Engineering a nanobody against a cysteine-rich CPCC domain

A protein surface made largely of loops poses an awkward chemical problem. Its backbone is partly exposed, its nonpolar groups lie close to charged ones, and a binder must make up for the water it displaces from each. The target here, a cysteine-rich CPCC domain-containing protein from Oscillospiraceae, presents such a site, and the binder is a 126-residue nanobody.

Target sequence, possibly one domain of the protein: MKMKCACCGQGTVAEEYDICPVCGWEKDNVQEKFIGFAGGANRLCLAEAREMFRETGYSDERSESEK

Starting nanobody: QVQLQESGGGLVQAGGSLRLSCAASERLSSLYNMGWFRQGPGKEREFAAAIDLSDGSTYYADSVKGRFTISRDNDKNTVYLQMNSLKPDDTAVYYCAASDVPFYGDYSLENFYDYWGQGTQVTVSS

Computed backbone of the complex, before any changes:
Amino acid sequence: MKMKCACCGQGTVAEEYDICPVCGWEKDNVQEKFIGFAGGANRLCLAEAREMFRETGYSDERSESEK
Amino acid sequence: QVQLQESGGGLVQAGGSLRLSCAASERLSSLYNMGWFRQGPGKEREFAAAIDLSDGSTYYADSVKGRFTISRDNDKNTVYLQMNSLKPDDTAVYYCAASDVPFYGDYSLENFYDYWGQGTQVTVSS
């Protein structure tokens, strides 16, 4: 069943570890339950990723910023 | 696709009570989350309360906790906001919001709700 991306609320994901097509957040049940937990499937915790999305449109530094 | 109609707003004295209703155009069993947001004069819209329709869990903003109660009536496809001990600061347009796509996490985030009512005015006089 599709669910809204926990980071952006815009994209949808179906299974744990799916990557949101809008913001790039990887679905991680632990990080979504404990929003201050960093270093799961995503480098940033969910709280930080939401702030990053608000500022940049992405859940973390963009792949282009990594060149 | 989901239409929401708020009702029950009006003028009430401080310390009074009011119950808002939000009727949905679809059965509540086909929705996942519903909530109430409010916008006071000159303020940004803020979260008030939400209900997870799958398990009945409820969530409240700190400013209304203990005074407001969200509930539902599945037979009427309606969610309610019971507002007690009202204060002038509760004066706002109250909006009902819903999602028919499940989400896990912070129910206070407006961008997670796809459907919105037109709002109902609540005015609390001193």
């Amino acid at each position: 069943m599709k669910m809204k991306c926990a980071c952006c609320g815009q994209g949808t994901v179906a299974e744990e570890y799916d990557i949101c097509p809008v913001c790039g957040w990887e679905k991680d049940n632990v990080q979504e339950k404990f929003i201050g937990f960093a270093g799961g499937a995503n480098r940033l915790c969910l709280a930080e990723a939401r702030e990053m999305f608000r500022e940049t449109g992405y859940s973390d530094e963009r792949s282009e910023s990594e060149k | 696709q989901v239409q929401l109609q708020e009702s029950g707003g009006g003028l009430v004295q401080a310390g009074g009570s009011l119950r808002l209703s939000c009727a949905a155009s679809e059965r509540l069993s086909s929705l996942y989350n519903m909530g109430w947001f409010r916008q006071g004069p000159g303020k940004e819209r803020e979260f008030a309360a939400a209900i997870d329709l799958s398990d009945g869990s409820t969530y409240y903003a700190d400013s209304v906790k203990g005074r407001f109660t969200i509930s539902r009536d599945n037979d009427k496809n309606t969610v309610y906001l019971q507002m007690n001990s009202l204060k002038p600061d509760d004066t706002a347009v109250y909006y009902c919001a819903a999602s028919d796509v499940p989400f896990y996490g912070d129910y206070s985030l407006e961008n997670f709700y796809d459907y919105w009512g037109q709002g109902t005015q609540v005015t609390v006089s001193s």

Every structure described, and every gain, loss or tie in binding, comes from computation rather than measurement. Residues are numbered sequentially along each chain, not by an antibody scheme. All substitutions fall in the nanobody's third complementarity-determining region, CDR3. Each round modifies the parent, meaning the best design so far, and is compared with it. The starting design has no reliably modelled binding pose.

1. Once N111S is in the sequence, affinity is predicted to be lower. The binder's amide side chain gives way to a shorter hydroxyl. Neither version can be placed reliably on the target, so no particular contact accounts for the decline. The starting design remains the parent.

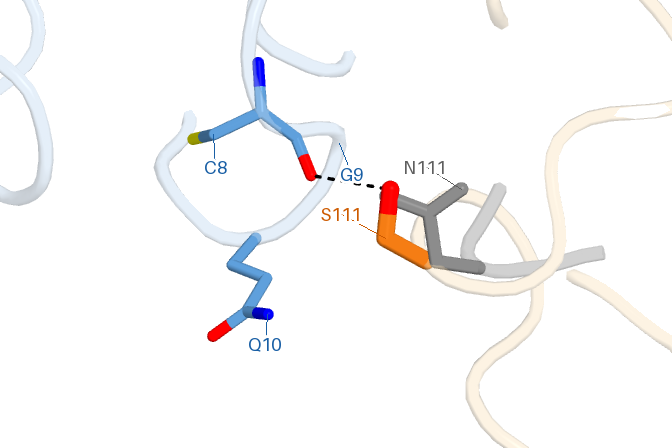
N111S near the target's Cys8, Gly9 and Gln10, with the old side chain gray, the new one orange and target residues blue. Throughout, dashed lines are the polar contacts of just the one model drawn; the discussion ignores those that don't recur across predictions.

2. The F112N variant is computed to underperform the parent. An aromatic ring becomes a small polar amide, which offers less nonpolar surface to bury. That may matter, but there is again no dependable pose to show it. Phe112 stays.

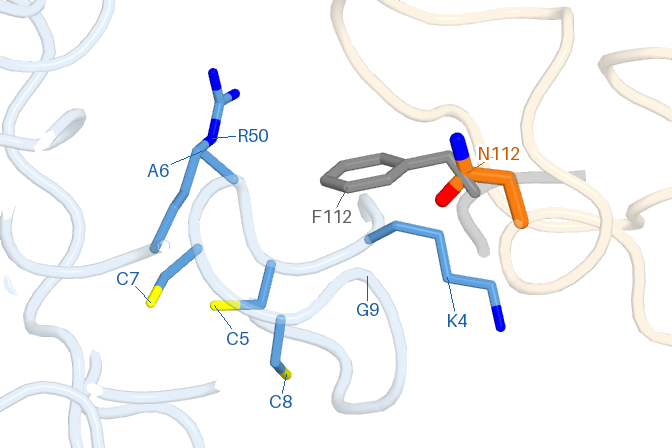
F112N with the target's Lys4 through Gly9 and Arg50.

3. With L109F, the modelled hold on the target is firmer, and a credible pose emerges. The binder's Phe109 lies against the target's Cys7 and helical Arg50. A flat ring plausibly suits this pair better than branched leucine, since it can meet both polarizable sulfur and the broad, charged end of arginine. This variant becomes the parent.

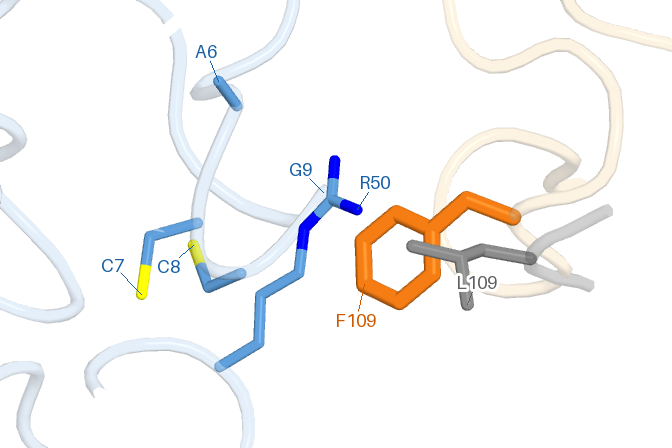
L109F beside the target's Ala6, Cys7, Cys8, Gly9 and Arg50.

4. Applied to this binder, F103L is predicted to be strongly detrimental. In the parent, Phe103 rests against the target's Lys4; with leucine, the complex has no convincing arrangement. Lysine carries a long hydrocarbon stem beneath its charge, and a ring probably covers that stem better. Phe103 is retained.

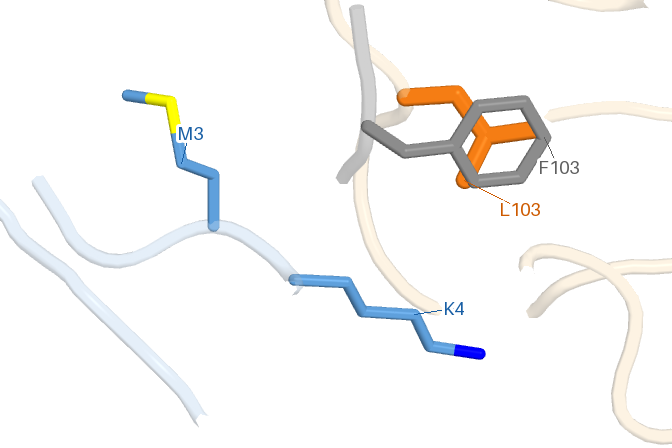
F103L next to the target's Met3 and Lys4.

5. Once F109D/F112Y is made, the binder is expected to grip far more loosely than the parent. Phe109 had contacted the target's Cys7 and Arg50, and Phe112 its Lys4, Ala6 and Gly9. The variant lacks a reliable pose, and this round alone cannot divide the blame between removing one ring and adding a hydroxyl to the other. Neither change is kept.

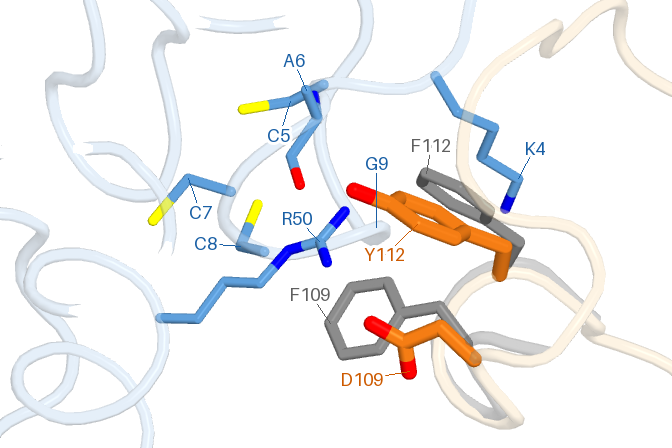
F109D/F112Y laid onto the earlier design's pose, with the target's Lys4 through Gly9 and Arg50.

6. The F109D change alone hurts predicted binding severely, so it is enough to account for the previous result. An acid near the target's Arg50 might seem attractive, but no trustworthy pose survives. Aspartate presumably cannot replace the ring's packing on Cys7 and Arg50, and it is costly to strip of water. The parent stands.

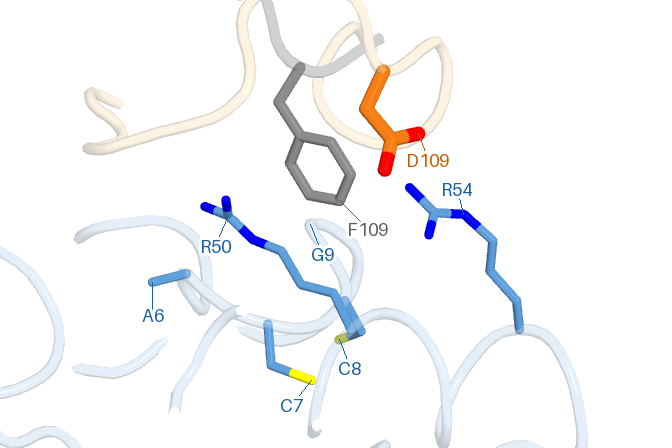
F109D near the target's Cys7, Cys8, Arg50 and Arg54.

7. With S99D/D106Y in the sequence, computed affinity is much lower. The binder's Ser99 only grazed the target's Lys4, whereas Asp106 formed a salt bridge with Arg50. Losing that charge pair is a likely reason the pose becomes uncertain, although the new acid at 99 may also contribute. Both substitutions are discarded.

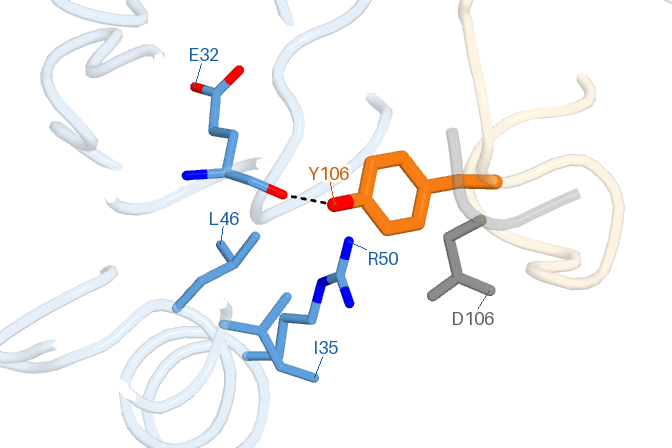
D106Y among the target's Glu32, Ile35, Leu46 and Arg50.

8. The P102F variant outperforms the parent in the prediction. Like the proline before it, the binder's Phe102 packs against the target's Met1 and Met3 and makes a backbone-to-backbone hydrogen bond with Lys4. Neighboring Val101 even loses its contact with Met3, so the contacts alone do not explain the gain. A larger ring may fit the flexible methionines better, or removing proline may relax the loop. P102F is carried forward.

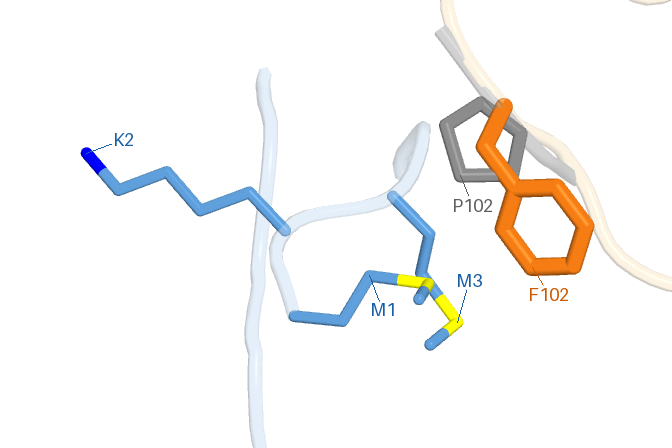
P102F beside the target's Met1, Lys2 and Met3.

9. Judged against the parent, V101K/F109G has a far looser predicted hold, with no well-defined pose. Val101 had packed against the target's Lys4, so lysine here could bring like charges together. Glycine meanwhile removes the side chain that met Cys7 and Arg50. Either could be responsible, and the parent is unchanged.

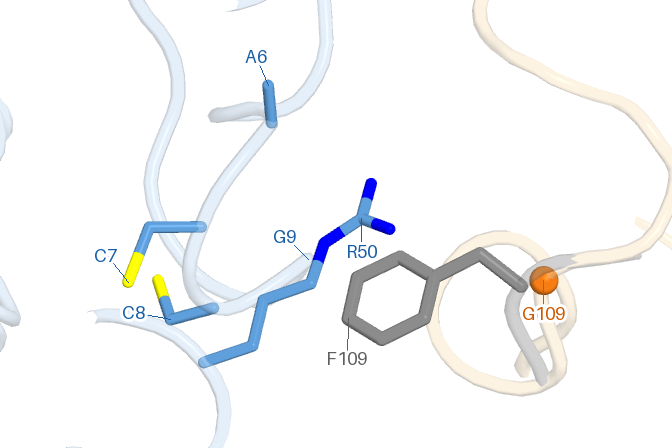
F109G laid onto the earlier design's pose, with the target's Ala6 through Gly9 and Arg50.

10. Applied together, Y104D/F112Y is predicted to be beneficial. The binder's Tyr104 only brushed the target's Met3, and Asp104 makes no persistent target contact. Tyr112 keeps the packing on Lys4 and Ala6 but not Gly9, while Val101 regains Met3. The loop may settle a little differently, but neither substitution can be credited separately. Tyrosine is evidently acceptable at 112 in this setting, and both changes enter the parent.

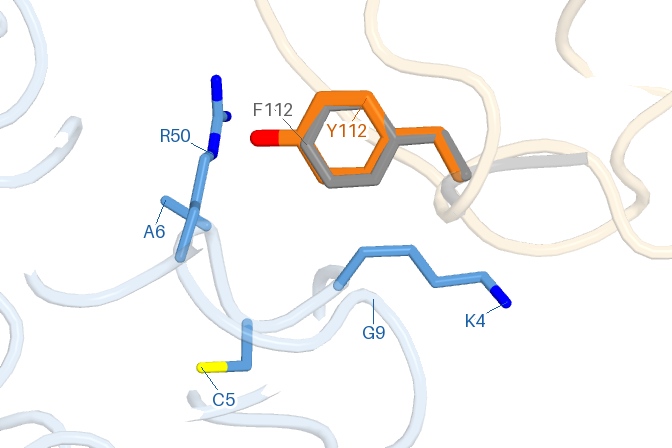
F112Y with the target's Lys4, Cys5, Ala6, Gly9 and Arg50.

11. Once F109L is made, the binder is expected to grip much more loosely. Restoring the original leucine leaves no secure pose where phenylalanine had met the target's Cys7 and Arg50. This mirrors round 3 and suggests that the intervening gains still depend on the ring. Phe109 stays.

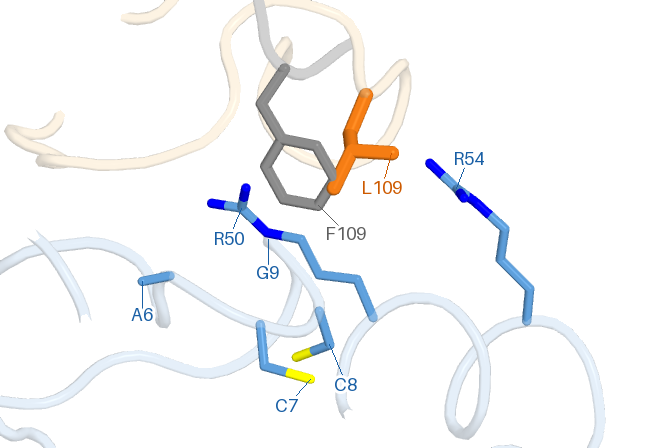
F109L near the target's Cys7, Cys8, Arg50 and Arg54.

12. The F109V change greatly hurts computed binding. Valine is nonpolar but shorter than leucine, and the model again cannot settle on a pose. With both aliphatic residues falling short, the target's Cys7 and Arg50 seem to call for aromatic shape and reach as well as hydrophobicity. The parent is kept.

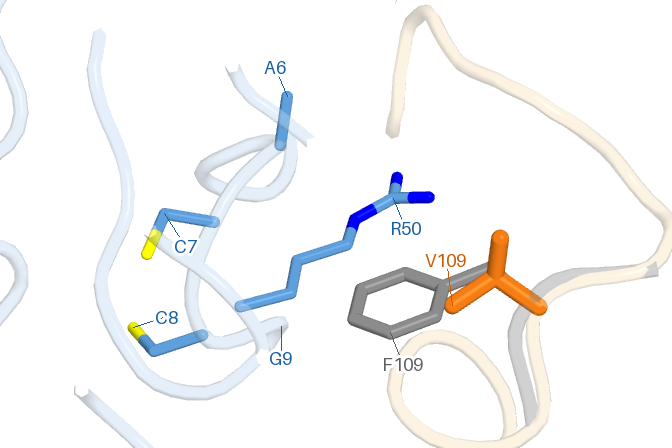
F109V laid onto the earlier design's pose, with the target's Ala6 through Gly9 and Arg50.

13. Once V101D/Y112S is in the sequence, affinity is predicted to be far lower. Val101 had packed on the target's Met3 and Lys4, and Tyr112 on Lys4 and Ala6. Both become small polar residues, and no reliable pose remains. The pair probably removes too much nonpolar cover around Lys4, though the individual effects are unresolved. Neither is adopted.

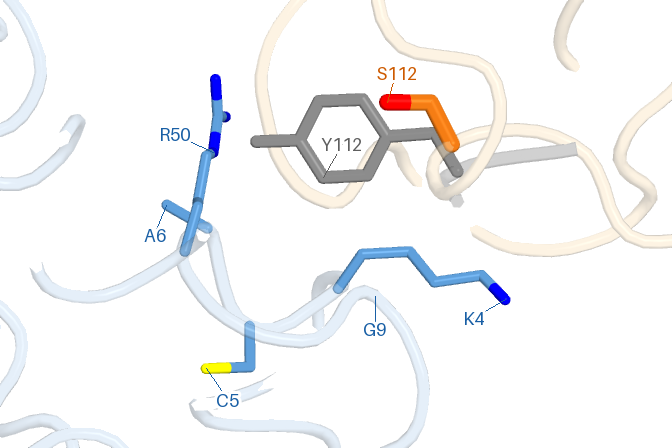
Y112S laid onto the earlier design's pose, with the target's Lys4, Cys5, Ala6, Gly9 and Arg50.

14. The F102Y variant roughly matches the parent in predicted binding. Tyr102 preserves the packing on the target's Met3 and the backbone hydrogen bond with Lys4, but loses Met1. The hydroxyl appears tolerable, and the Met1 contact may be dispensable. With no clear gain, Phe102 remains.

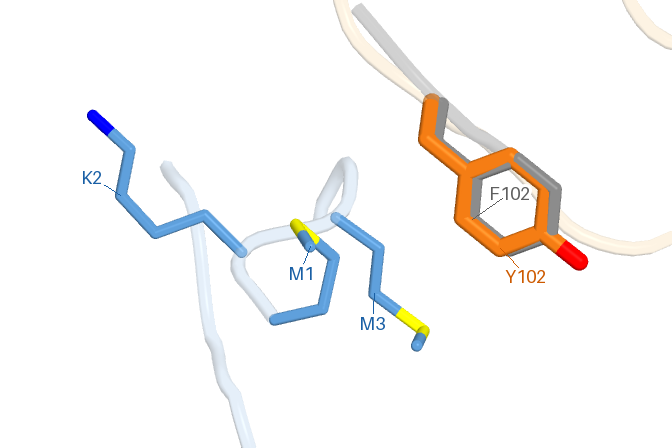
F102Y beside the target's Met1, Lys2 and Met3.

15. Against the parent, the modelled hold of F102W/Y112G is much looser, and its pose is uncertain. Tryptophan enlarges the ring that met the target's Met1 and Met3, while glycine deletes the one on Lys4 and Ala6. The deletion could suffice, given the decline with asparagine at 112, so tryptophan cannot be judged separately. Both are dropped.

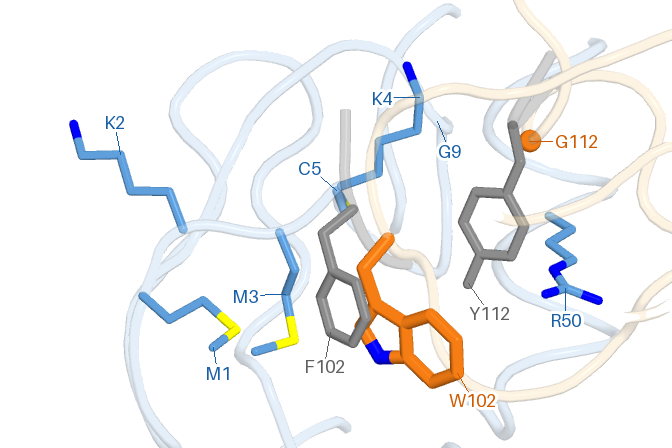
F102W/Y112G with the target's Met1 through Cys5, Gly9 and Arg50.

16. Applied to the parent, F102I/D106Y is predicted to be highly detrimental, leaving no dependable pose. Branched isoleucine could disturb the packing on the target's methionines or the backbone bond to Lys4, and tyrosine cannot form the salt bridge with Arg50. D106Y also accompanied the large loss in round 7, which casts suspicion on it without isolating it. The parent stands.

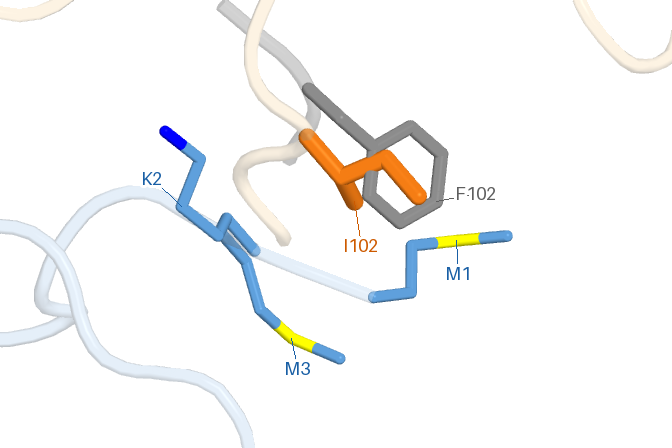
F102I next to the target's Met1, Lys2 and Met3.

The best design overall is the product of round 10, carrying P102F/Y104D/L109F/F112Y. It is predicted to bind far better than the starting nanobody, although confidence in its modelled interface is only moderate.

Final nanobody: QVQLQESGGGLVQAGGSLRLSCAASERLSSLYNMGWFRQGPGKEREFAAAIDLSDGSTYYADSVKGRFTISRDNDKNTVYLQMNSLKPDDTAVYYCAASDVFFDGDYSFENYYDYWGQGTQVTVSS

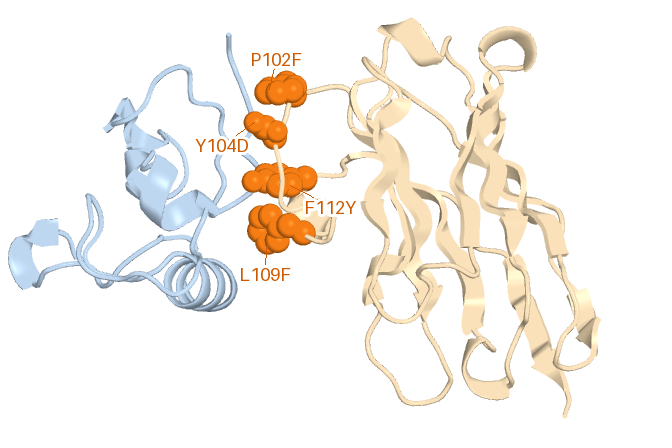
The whole final complex, with the target pale blue, the binder pale orange and the side chains that differ from the start as orange spheres.

For this target, the predictions favor an aromatic-rich CDR3 that covers the N-terminal loop and reaches Arg50. The clearest preference is for phenylalanine at binder position 109, against the target's Cys7 and Arg50; leucine, valine and aspartate should be avoided there. Around the target's Lys4, they favor phenylalanine over leucine at 103 and an aromatic ring at 112, which also meets Ala6. At 102, phenylalanine or tyrosine suits Met3 while the backbone hydrogen-bonds to Lys4. Nonpolar Val101 completes this patch, and charged replacements appear only in pairs that fare badly. Position 104 accepts aspartate and needs no steady contact.

Polar contacts support this packing in the final model. The binder's Asp106 pairs with the target's Arg50, and Asn111 hydrogen-bonds to the backbone of Cys8; the predictions favor keeping both, though the evidence for Asp106 comes only from paired substitutions. The binder's Asp114 forms a salt bridge with Lys4 but is untested. Above all, the predictions favor preserving the rings that lie against Lys4 and Arg50, with acidic partners alongside them, and avoiding small or polar residues in their place.